How to fit a small binder to a greasy patch with charged edges

The target is a MerR family DNA-binding transcriptional regulator from an unclassified Paenibacillus, a family of proteins that switch genes on or off. The chemical problem is a mixed surface. Its helices offer mostly nonpolar side chains, among them Ala47, Cys51, Met55, Phe59, Leu71, Met80 and Val83, while Glu43, Arg44, Arg84 and Asp85 bring charge. A binder must cover the greasy part without stranding polar groups, and still answer the charges.

All structures and outcomes here are computed by a model; nothing was measured in a lab.

Target sequence: MDYRPKNLGEKYGLSASTLRNYEAKGLMPPADRSSNGYRMFTERHEAYLACIQAMAPAFGMDVTSEVMHCLGRNELDDAMWIVRD

The binder is a 92-residue helical miniprotein. Its helices 2 and 3, with the loop between them, face the target. Each variant below is compared with the template, the best design so far.

Starting template: MKMSKEELEEKKKRLKEIAERLHKNGREMTPEEIKELADEAFELAREILKELGGELTPEALIIFAVWLYIQSLGRYFLAMKKAEEKKKKKKQ

Modelled complex:
């Protein structure tokens, strides 16, 4: 599993700029840094991306962002409530 | 009551089965059937995530993603059925 931003983006059909935008908006955690300073994602980052991809088409990015911000604050129950509402 | 390892895996399997069933058959389900499955999925996801300890590990996030997919499918099919009802009322 090669978690460089280009490879993760290709797996999900997303550009590297889209992934940077998600990071900048707080929808997923910032990429980790390798020992050489390169940006590297992890399985955890991929799982956050899976959440975004699972809901954005049906709920739109405003609701998706609200949910992902709750996840970033470790507010899982609040995130689930938003979706149920 | 605490959940055994076997119970946890059965709940994860059932959650994924709900996602598959909605994906394959949601178009043919009634709104009531969709809502019942969505309610079951909510309780399953809550129970699984509680047992996983509340930390947002990759495992917990994948369970949450499966649940989000279920909610998205439910929303999609319920909206589709609502649009079909509006068409019928317009023809009256």
């Amino acid at each position: 599993m090669d978690y460089r931003p280009k490879n993760l983006g290709e797996k999900y059909g997303l550009s590297a700029s889209t992934l940077r935008n998600y990071e900048a908006k707080g929808l997923m955690p910032p990429a980790d840094r390798s020992s050489n300073g390169y940006r590297m994602f992890t399985e955890r980052h991929e799982a956050y991306l899976a959440c975004i991809q699972a809901m954005a088409p049906a709920f739109g990015m405003d609701v998706t962002s609200e949910v992902m911000h709750c996840l970033g604050r470790n507010e899982l129950d609040d995130a689930m409530w938003i979706v149920r509402d | 009551m605490k959940m055994s390892k076997e119970e946890l895996e059965e709940k994860k399997k059932r959650l994924k089965e709900i996602a598959e069933r909605l994906h394959k058959n949601g178009r043919e389900m009634t709104p009531e059937e969709i809502k019942e499955l969505a309610d079951e999925a909510f309780e399953l996801a809550r129970e699984i995530l509680k047992e996983l300890g509340g930390e947002l590990t990759p495992e917990a996030l994948i369970i949450f993603a499966v649940w989000l997919y279920i909610q998205s499918l439910g929303r999609y099919f319920l909206a589709m059925k609502k649009a079909e009802e509006k068409k019928k009322k317009k023809k009256q």

Problem: Leu61 and Arg75 both lie on binder helix 3. What does Leu61Phe/Arg75Met do, adding an aromatic ring and removing a charge?

Solution: The variant ranks far lower, and the template stays. In the template, Leu61 packs against target Ala47 and Tyr48, while Arg75 covers Ala58 and Phe59 and its side chain hydrogen-bonds to the backbone of Ala58. The model finds no reliable placement for the variant, so its contacts can't assign blame. Phe61 may simply be too large.

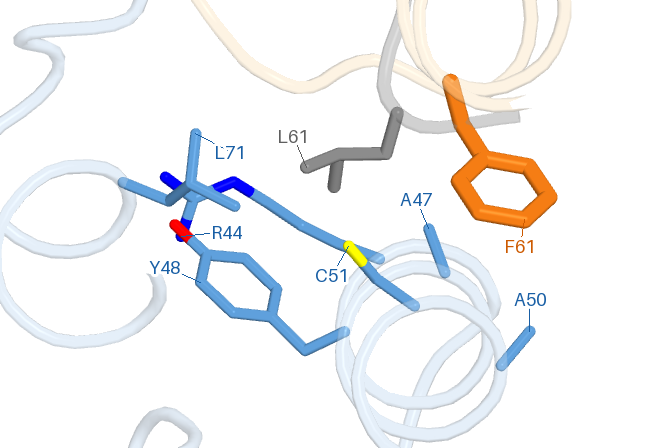
Leu61Phe in close-up, with the old side chain gray, the new one orange and target residues, including Ala47 and Tyr48, blue. Throughout, dashed lines are the polar contacts of just the one model drawn; a bond that most other predictions lack is treated as absent in the text.

Problem: Helix 3 also carries Leu68 and Gln71. How does Leu68Ile/Gln71Phe fare, with one nonpolar side chain reshaped and one polar side chain made aromatic?

Solution: It is predicted to diminish binding greatly, so the template is kept. Leu68 had packed on target Cys51, Met55 and Val83, and Gln71 on Phe59 and Val83. The variant has no dependable pose, and the two swaps can't be separated. One possible cost is the loss of Gln71's polar group.

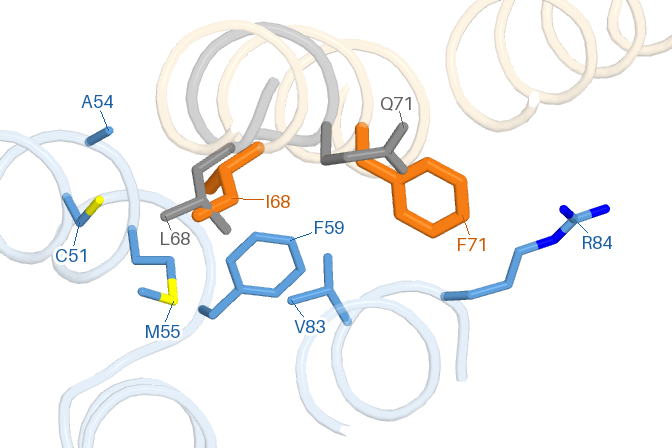
Leu68Ile and Gln71Phe beside target Cys51, Met55, Phe59 and Val83.

Problem: Can larger aromatics help at Arg46 on helix 2 and Tyr69 on helix 3? The variant is Arg46Phe/Tyr69Trp.

Solution: It ranks lower, and the template stands. Arg46 had packed on target Met80; Phe46 only grazes Met80 and Asp77. Residue 69 touches Ala54 lightly before and after. Leu56 gains packing on Asn74, but that doesn't rescue the variant. Perhaps the nonpolar ring at 46 finds too little greasy surface to cover.

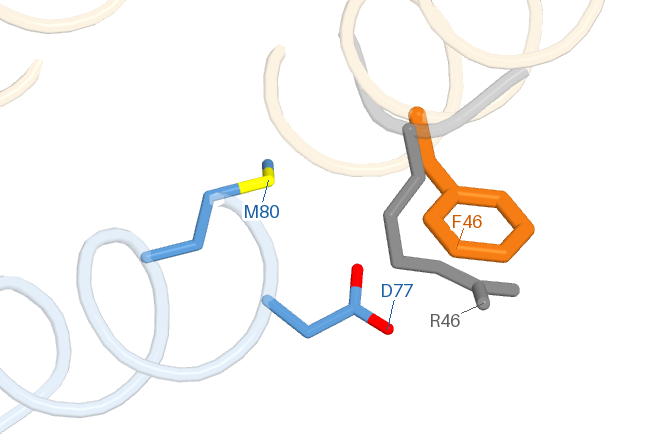
Arg46Phe near target Asp77 and Met80.

Problem: What follows from making the loop polar and enlarging a small helix 3 residue, with Leu56Thr/Ser72Tyr?

Solution: The variant is computed to be strongly unfavorable, and the template remains. Yet Thr56 keeps the backbone hydrogen bond to target Arg44 and adds hydrogen bonds involving Tyr48 and Asn74. At 72, the serine side chain's bond to the backbone of Ala54 disappears, and Tyr72 packs on Ala58 instead. Elsewhere Leu49, Ile62 and Phe64 each lose a nonpolar contact. That lost packing may outweigh the new polar contacts.

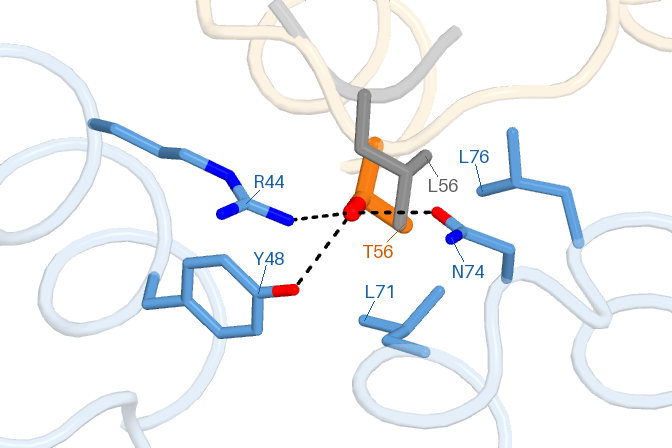
Leu56Thr among target Arg44, Tyr48, Leu71, Asn74 and Leu76.

Problem: Consider three swaps at once, Arg46Gln/Pro58Val/Arg75Lys. One removes a charge on helix 2, one replaces a proline on helix 3, and one keeps the positive charge farther along helix 3. What is the result?

Solution: It is predicted to boost binding, and this variant becomes the new template. Gln46 still packs on target Met80, and Val58 still covers Glu43 and Arg44. Lys75 keeps its packing on Ala58 and Phe59 but loses the hydrogen bond to the backbone of Ala58. Leu56 gains Asn74 while Ile62 loses Ala47. These small shifts don't explain the gain, and no single swap can claim it.

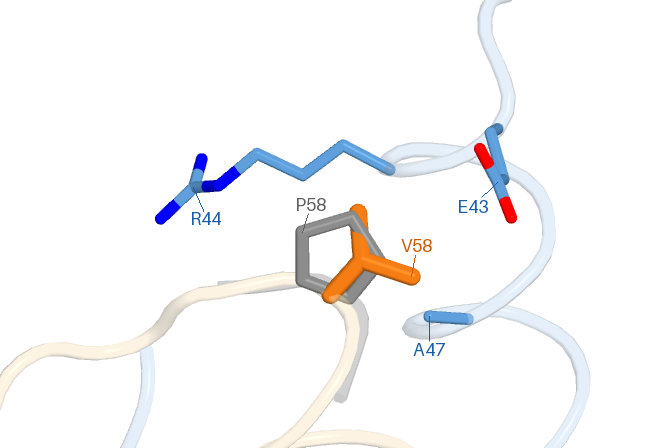
Pro58Val against target Glu43, Arg44 and Ala47.

Problem: Does more nonpolar character help at the edges? The variant is Asp39Phe/Phe64Ile/Lys75Phe, on helix 2 and twice on helix 3.

Solution: It ranks far lower, leaving the template unchanged. Asp39 loses its salt bridge with target Arg84, and Phe39 finds no steady partner. Ile64 gives up Val67, Ala79 and Met80, keeping Cys51, Leu71 and Leu76. Phe75 keeps Phe59 but not Ala58. A lost charge pair and a smaller side chain at 64 are both plausible causes.

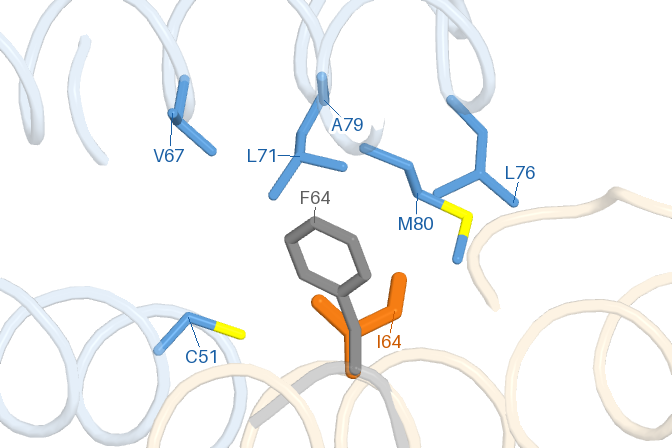
Phe64Ile in the target pocket formed by Cys51, Val67, Leu71, Leu76, Ala79 and Met80.

Problem: What happens with Gln46Trp/Leu61Lys/Ser72Met, which puts a bulky ring on helix 2, and a charge and a longer nonpolar chain on helix 3?

Solution: The variant is predicted to diminish binding severely; the template is retained. It has no trustworthy pose. At stake were Gln46's packing on target Met80, Leu61's on Ala47 and Tyr48, and Ser72's side-chain hydrogen bond to the backbone of Ala54. A charge at 61 probably suits that largely nonpolar contact poorly.

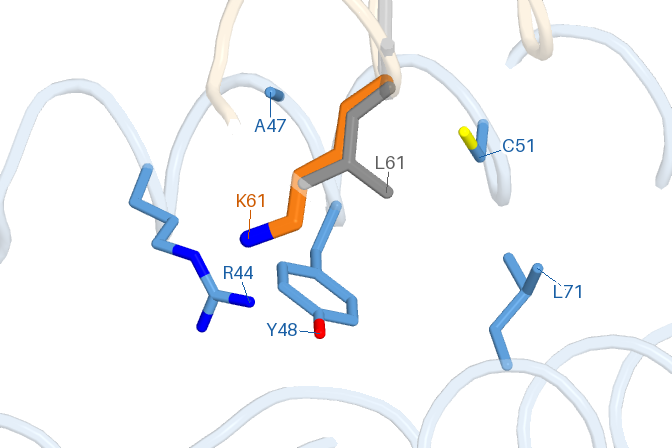
Leu61Lys, laid onto the earlier design's pose, near target Ala47, Tyr48 and Leu71.

Problem: How about Leu56Gly/Leu61Trp/Ser72Met, which strips the loop side chain while enlarging two on helix 3?

Solution: It ranks far lower, and the template holds. Leu56 had packed on target Leu71, Asn74 and Leu76, contacts that glycine, lacking a side chain, is ill equipped to replace. Trp61 and Met72 may be too big for their sites, but without a clear pose the three can't be untangled.

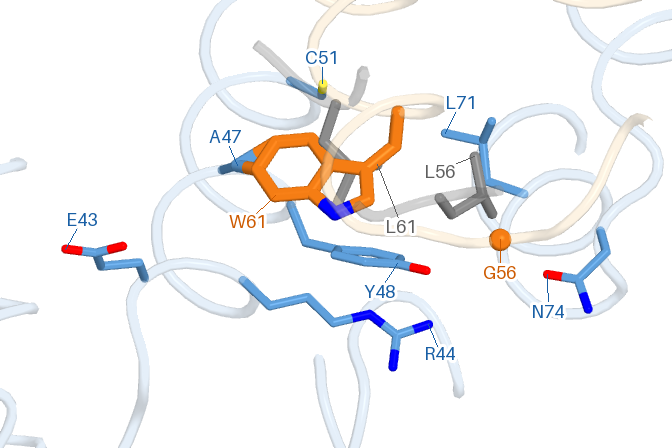
Leu56Gly and Leu61Trp beside target Arg44, Ala47, Tyr48, Leu71 and Asn74.

Problem: Phe64Tyr/Ser72Met/Lys75Trp changes three helix 3 positions, adding a hydroxyl at 64. Is that tolerated?

Solution: No; it is computed to be highly unfavorable, and the template stays. Phe64 had packed on six target residues, including Cys51, Leu71 and Met80. The variant's placement is uncertain, so the contacts settle little. A hydroxyl in such nonpolar company is one likely burden.

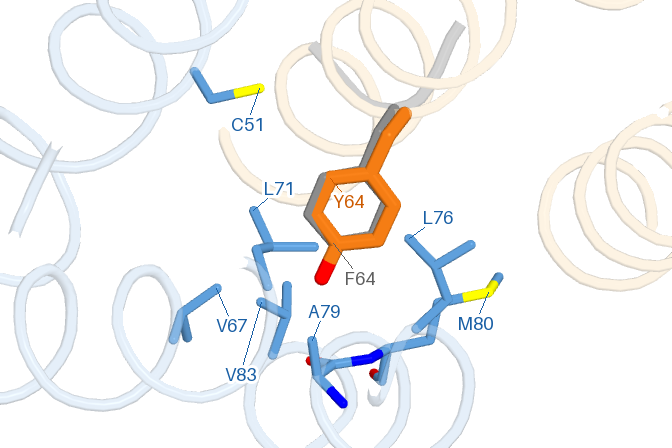
Phe64Tyr among target Cys51, Leu71, Leu76, Met80 and Val83.

Problem: All three swaps of Asp39Ser/Ala45Gly/Leu49Gln trim or polarize helix 2. With what effect?

Solution: The variant ranks far lower, so nothing is carried forward. Ser39 loses the salt bridge with target Arg84. Gly45 still only brushes Met80, and Gln49 loses even the light touch Leu49 had there. Gln46 also loses Met80, Phe64 loses Cys51 and Trp67 loses Arg84. Losing the negative charge facing Arg84 is a reasonable suspect.

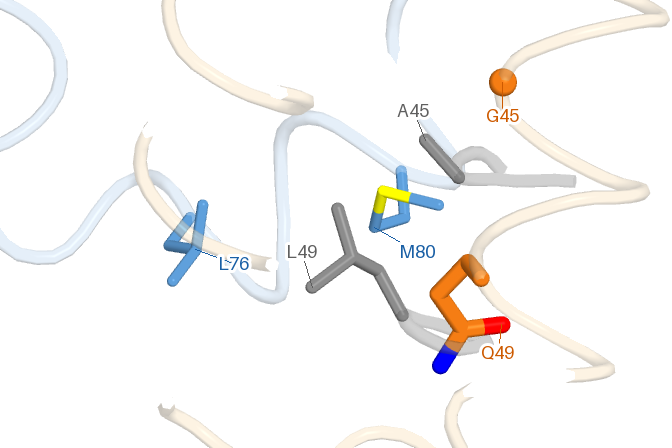
Ala45Gly and Leu49Gln near target Leu76 and Met80.

Problem: What if bulk moves along helix 3, with a reshaped loop residue as well? The variant is Leu56Ile/Ala65Trp/Trp67Ile.

Solution: It is predicted to diminish binding by a wide margin; the template persists. Ile56 keeps the backbone hydrogen bond to target Arg44. Trp65 touches the same Ala50 and Cys51 as alanine did, while Ile67 keeps Met80 but drops Val83 and Arg84. The smaller side chain at 67 seems to cover less, and the larger one at 65 gains no new partner.

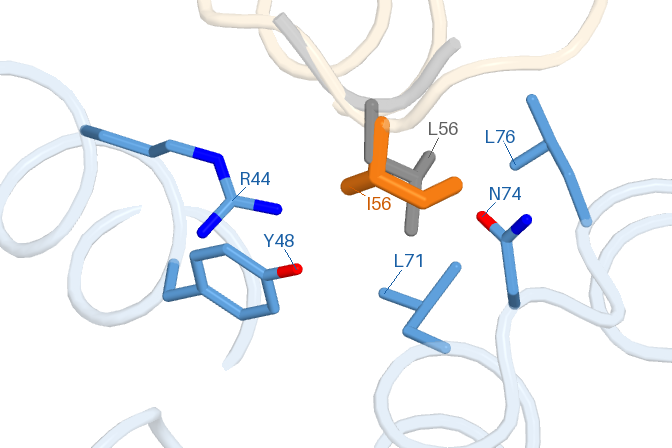
Leu56Ile near target Arg44, Tyr48, Leu71, Asn74 and Leu76.

Problem: Leu61Phe/Ala65Met/Leu68Tyr enlarges three helix 3 side chains together. Can the interface make room?

Solution: The prediction says no: the variant ranks far lower and the template is unchanged. Ala65 had sat against target Ala50 and Cys51, and Leu68 against Cys51, Met55 and Val83. No firm pose emerges, but the combined added bulk may be too much.

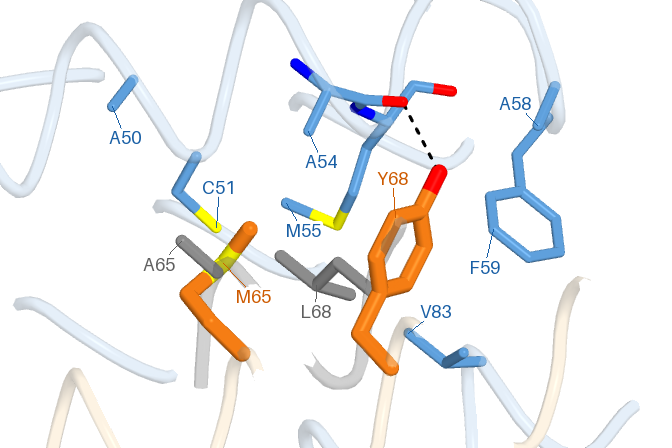
Ala65Met and Leu68Tyr near target Ala50, Cys51, Met55 and Val83.

Problem: Next comes Leu68Phe/Tyr76Ile, which adds a purely nonpolar ring at 68 and replaces a tyrosine farther along helix 3. How does it rank?

Solution: It ranks higher and becomes the new template. Phe68 keeps target Cys51, Met55 and Val83 and adds Val67 and Leu71. Ile76 packs on Ala58, where Tyr76 had no steady contact. Ala45 and Leu49 now pack on Met80, and Gly54's backbone hydrogen-bonds to Asn74, though Phe64 loses Cys51 and Val67. Wider nonpolar coverage probably helps, but the pair shares the credit.

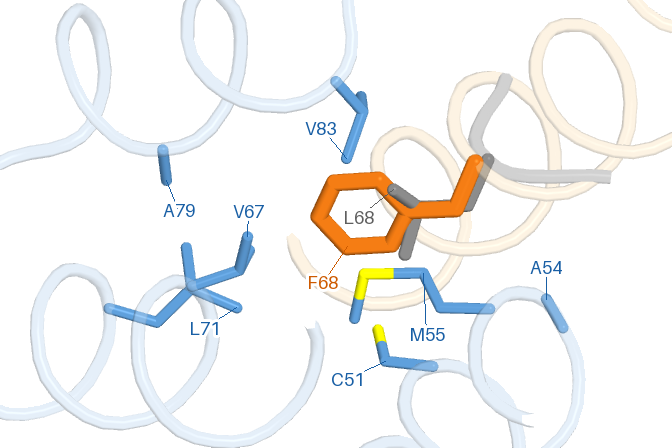
Leu68Phe among target Cys51, Met55, Val67, Leu71 and Val83.

Problem: Are the aromatic residues of helix 3 interchangeable? Phe64Leu/Trp67Tyr/Tyr69Phe tests three.

Solution: The variant ranks about level with the template, which is kept. Leu64 holds target Leu71 and Met80 but loses Leu76. Tyr67 keeps the side-chain hydrogen bond to the backbone of Met80 and loses Arg84. Phe69 still just grazes Ala54. Similar polarity at 64 and 67 may explain the tolerance.

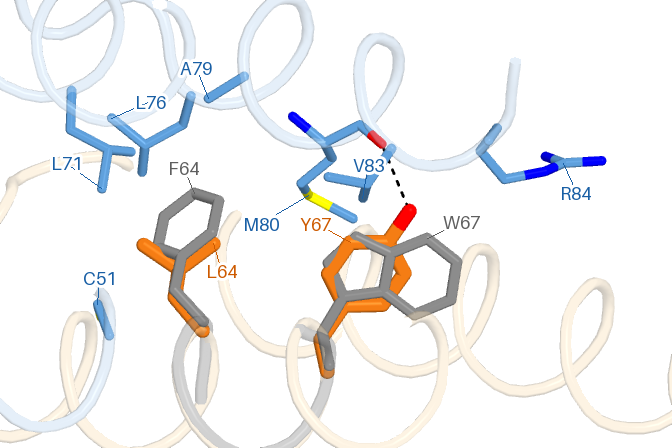
Phe64Leu and Trp67Tyr near target Leu71, Leu76, Met80, Val83 and Arg84.

Problem: What does Leu56Ile/Phe64Tyr do, with a subtle reshaping in the loop and a hydroxyl on helix 3?

Solution: It is computed to be unfavorable, and the template remains. Ile56 keeps its backbone hydrogen bond to target Arg44 and its packing on Tyr48, but exchanges Leu71 for Leu76. Tyr64 holds the same three contacts as Phe64, and Gly54's hydrogen bond to Asn74 is lost. The added polar group at 64 may carry a cost that the contacts don't show.

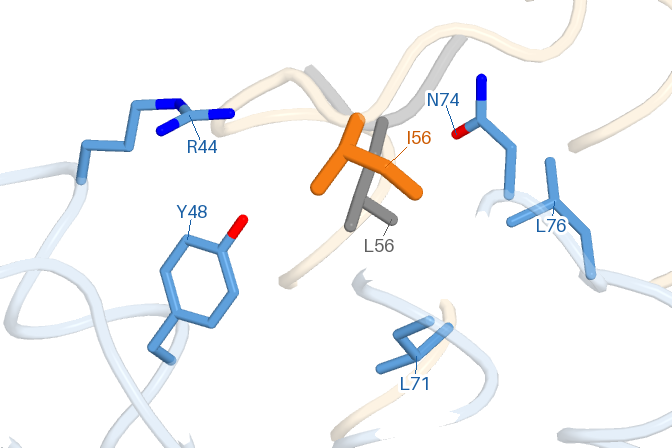
Leu56Ile beside target Arg44, Tyr48, Leu71, Asn74 and Leu76.

Problem: Can the rim take Ala38Lys/Gly54Asn/Gln71Met, on helix 2, the loop and helix 3?

Solution: There is essentially no change in rank, so the template stays. Lys38 brushes target Arg84 and Asp85, one like charge and one opposite, which may roughly cancel. Asn54 keeps the backbone hydrogen bond to Asn74. Met71 still packs on Phe59 and Val83 but loses the side-chain hydrogen bond to the backbone of Val83.

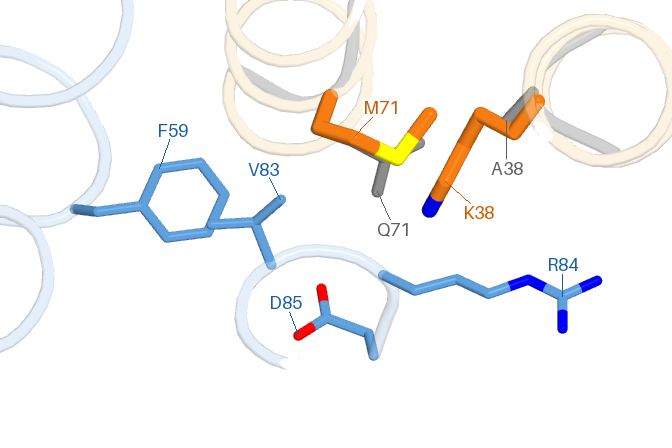
Ala38Lys and Gln71Met near target Phe59, Val83, Arg84 and Asp85.

Problem: Leu61Asp/Phe68Lys places opposite charges at two helix 3 positions. Does the surface accept them?

Solution: It ranks far lower, and the template is untouched. Leu61 had covered target Ala47 and Tyr48; Phe68 had covered Cys51, Met55, Val67, Leu71 and Val83. No convincing pose appears, but charged groups are poor matches for such nonpolar neighbors.

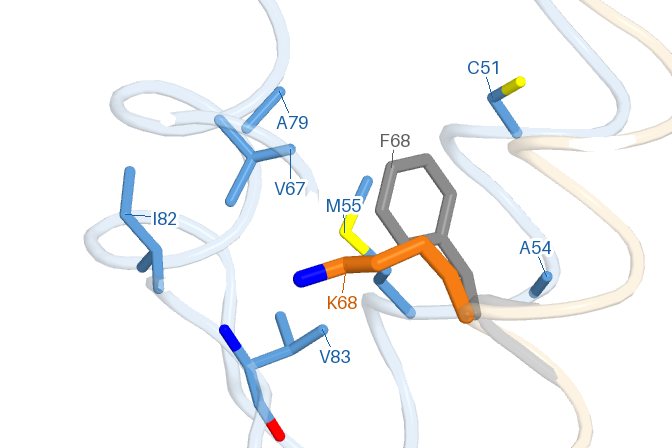
Phe68Lys, laid onto the earlier design's pose, near target Cys51, Met55, Val67 and Val83.

Problem: What of Phe42Tyr/Phe68Gln/Leu78Met, with one swap on helix 2 and two on helix 3?

Solution: It is predicted to diminish binding greatly, and the template is kept. Phe42 had packed on target Met80, Trp81 and Arg84, while Leu78 merely grazed Asp85. The pose is unreliable. Polar Gln68 in place of a ring among nonpolar residues is a likely, though not isolated, cause.

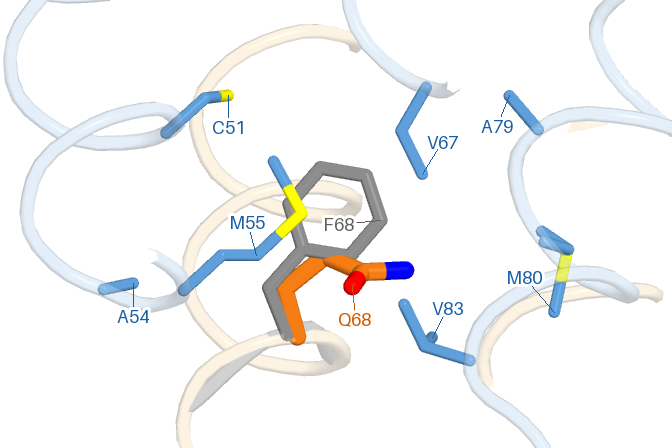
Phe68Gln, laid onto the earlier design's pose, near target Cys51, Met55, Val67, Met80 and Val83.

The best design overall is therefore the template set by Leu68Phe/Tyr76Ile, which also carries Arg46Gln/Pro58Val/Arg75Lys.

Best design: MKMSKEELEEKKKRLKEIAERLHKNGREMTPEEIKELADEAFELAQEILKELGGELTVEALIIFAVWFYIQSLGKIFLAMKKAEEKKKKKKQ

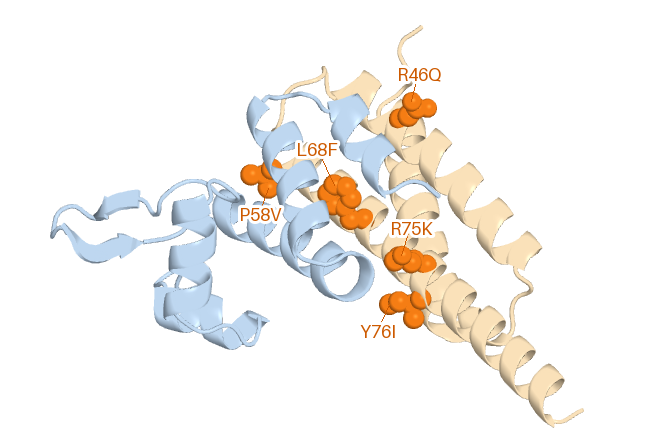
The whole complex, target pale blue and binder pale orange, with side chains that differ from the start as orange spheres.

What does this target want from a binder? The predictions favor a nonpolar core on helix 3. Position 68 does best with Phe, while Ile, Tyr, Lys and Gln all appear in variants that fall. Leu61 is best left alone: larger or charged replacements always accompany large losses. At 64, Phe is favored and Leu looks tolerable, whereas Tyr and Ile come with declines. Ala65 should probably stay small, and Trp67 can perhaps become Tyr but not Ile.

Around that core, the predictions favor specific polar partners: Asp39 for target Arg84, and Ser72 for the backbone of target Ala54. Lys75 looks better than Met, Phe or Trp, and Gln46 better than Phe or Trp. Leu56 is preferred in the loop, since Thr, Gly and Ile all sit in weaker variants. Val58 and Ile76 belong to improved combinations, and positions 38, 54 and 71 accept some change, though Phe at 71 accompanies a large loss.

What to avoid, then, is charge or added polarity in the greasy center, extra bulk at 61, 65 and 72, and loss of the acid at 39. Because every variant combines swaps, these are leanings rather than proofs, and testing the swaps singly would sharpen them.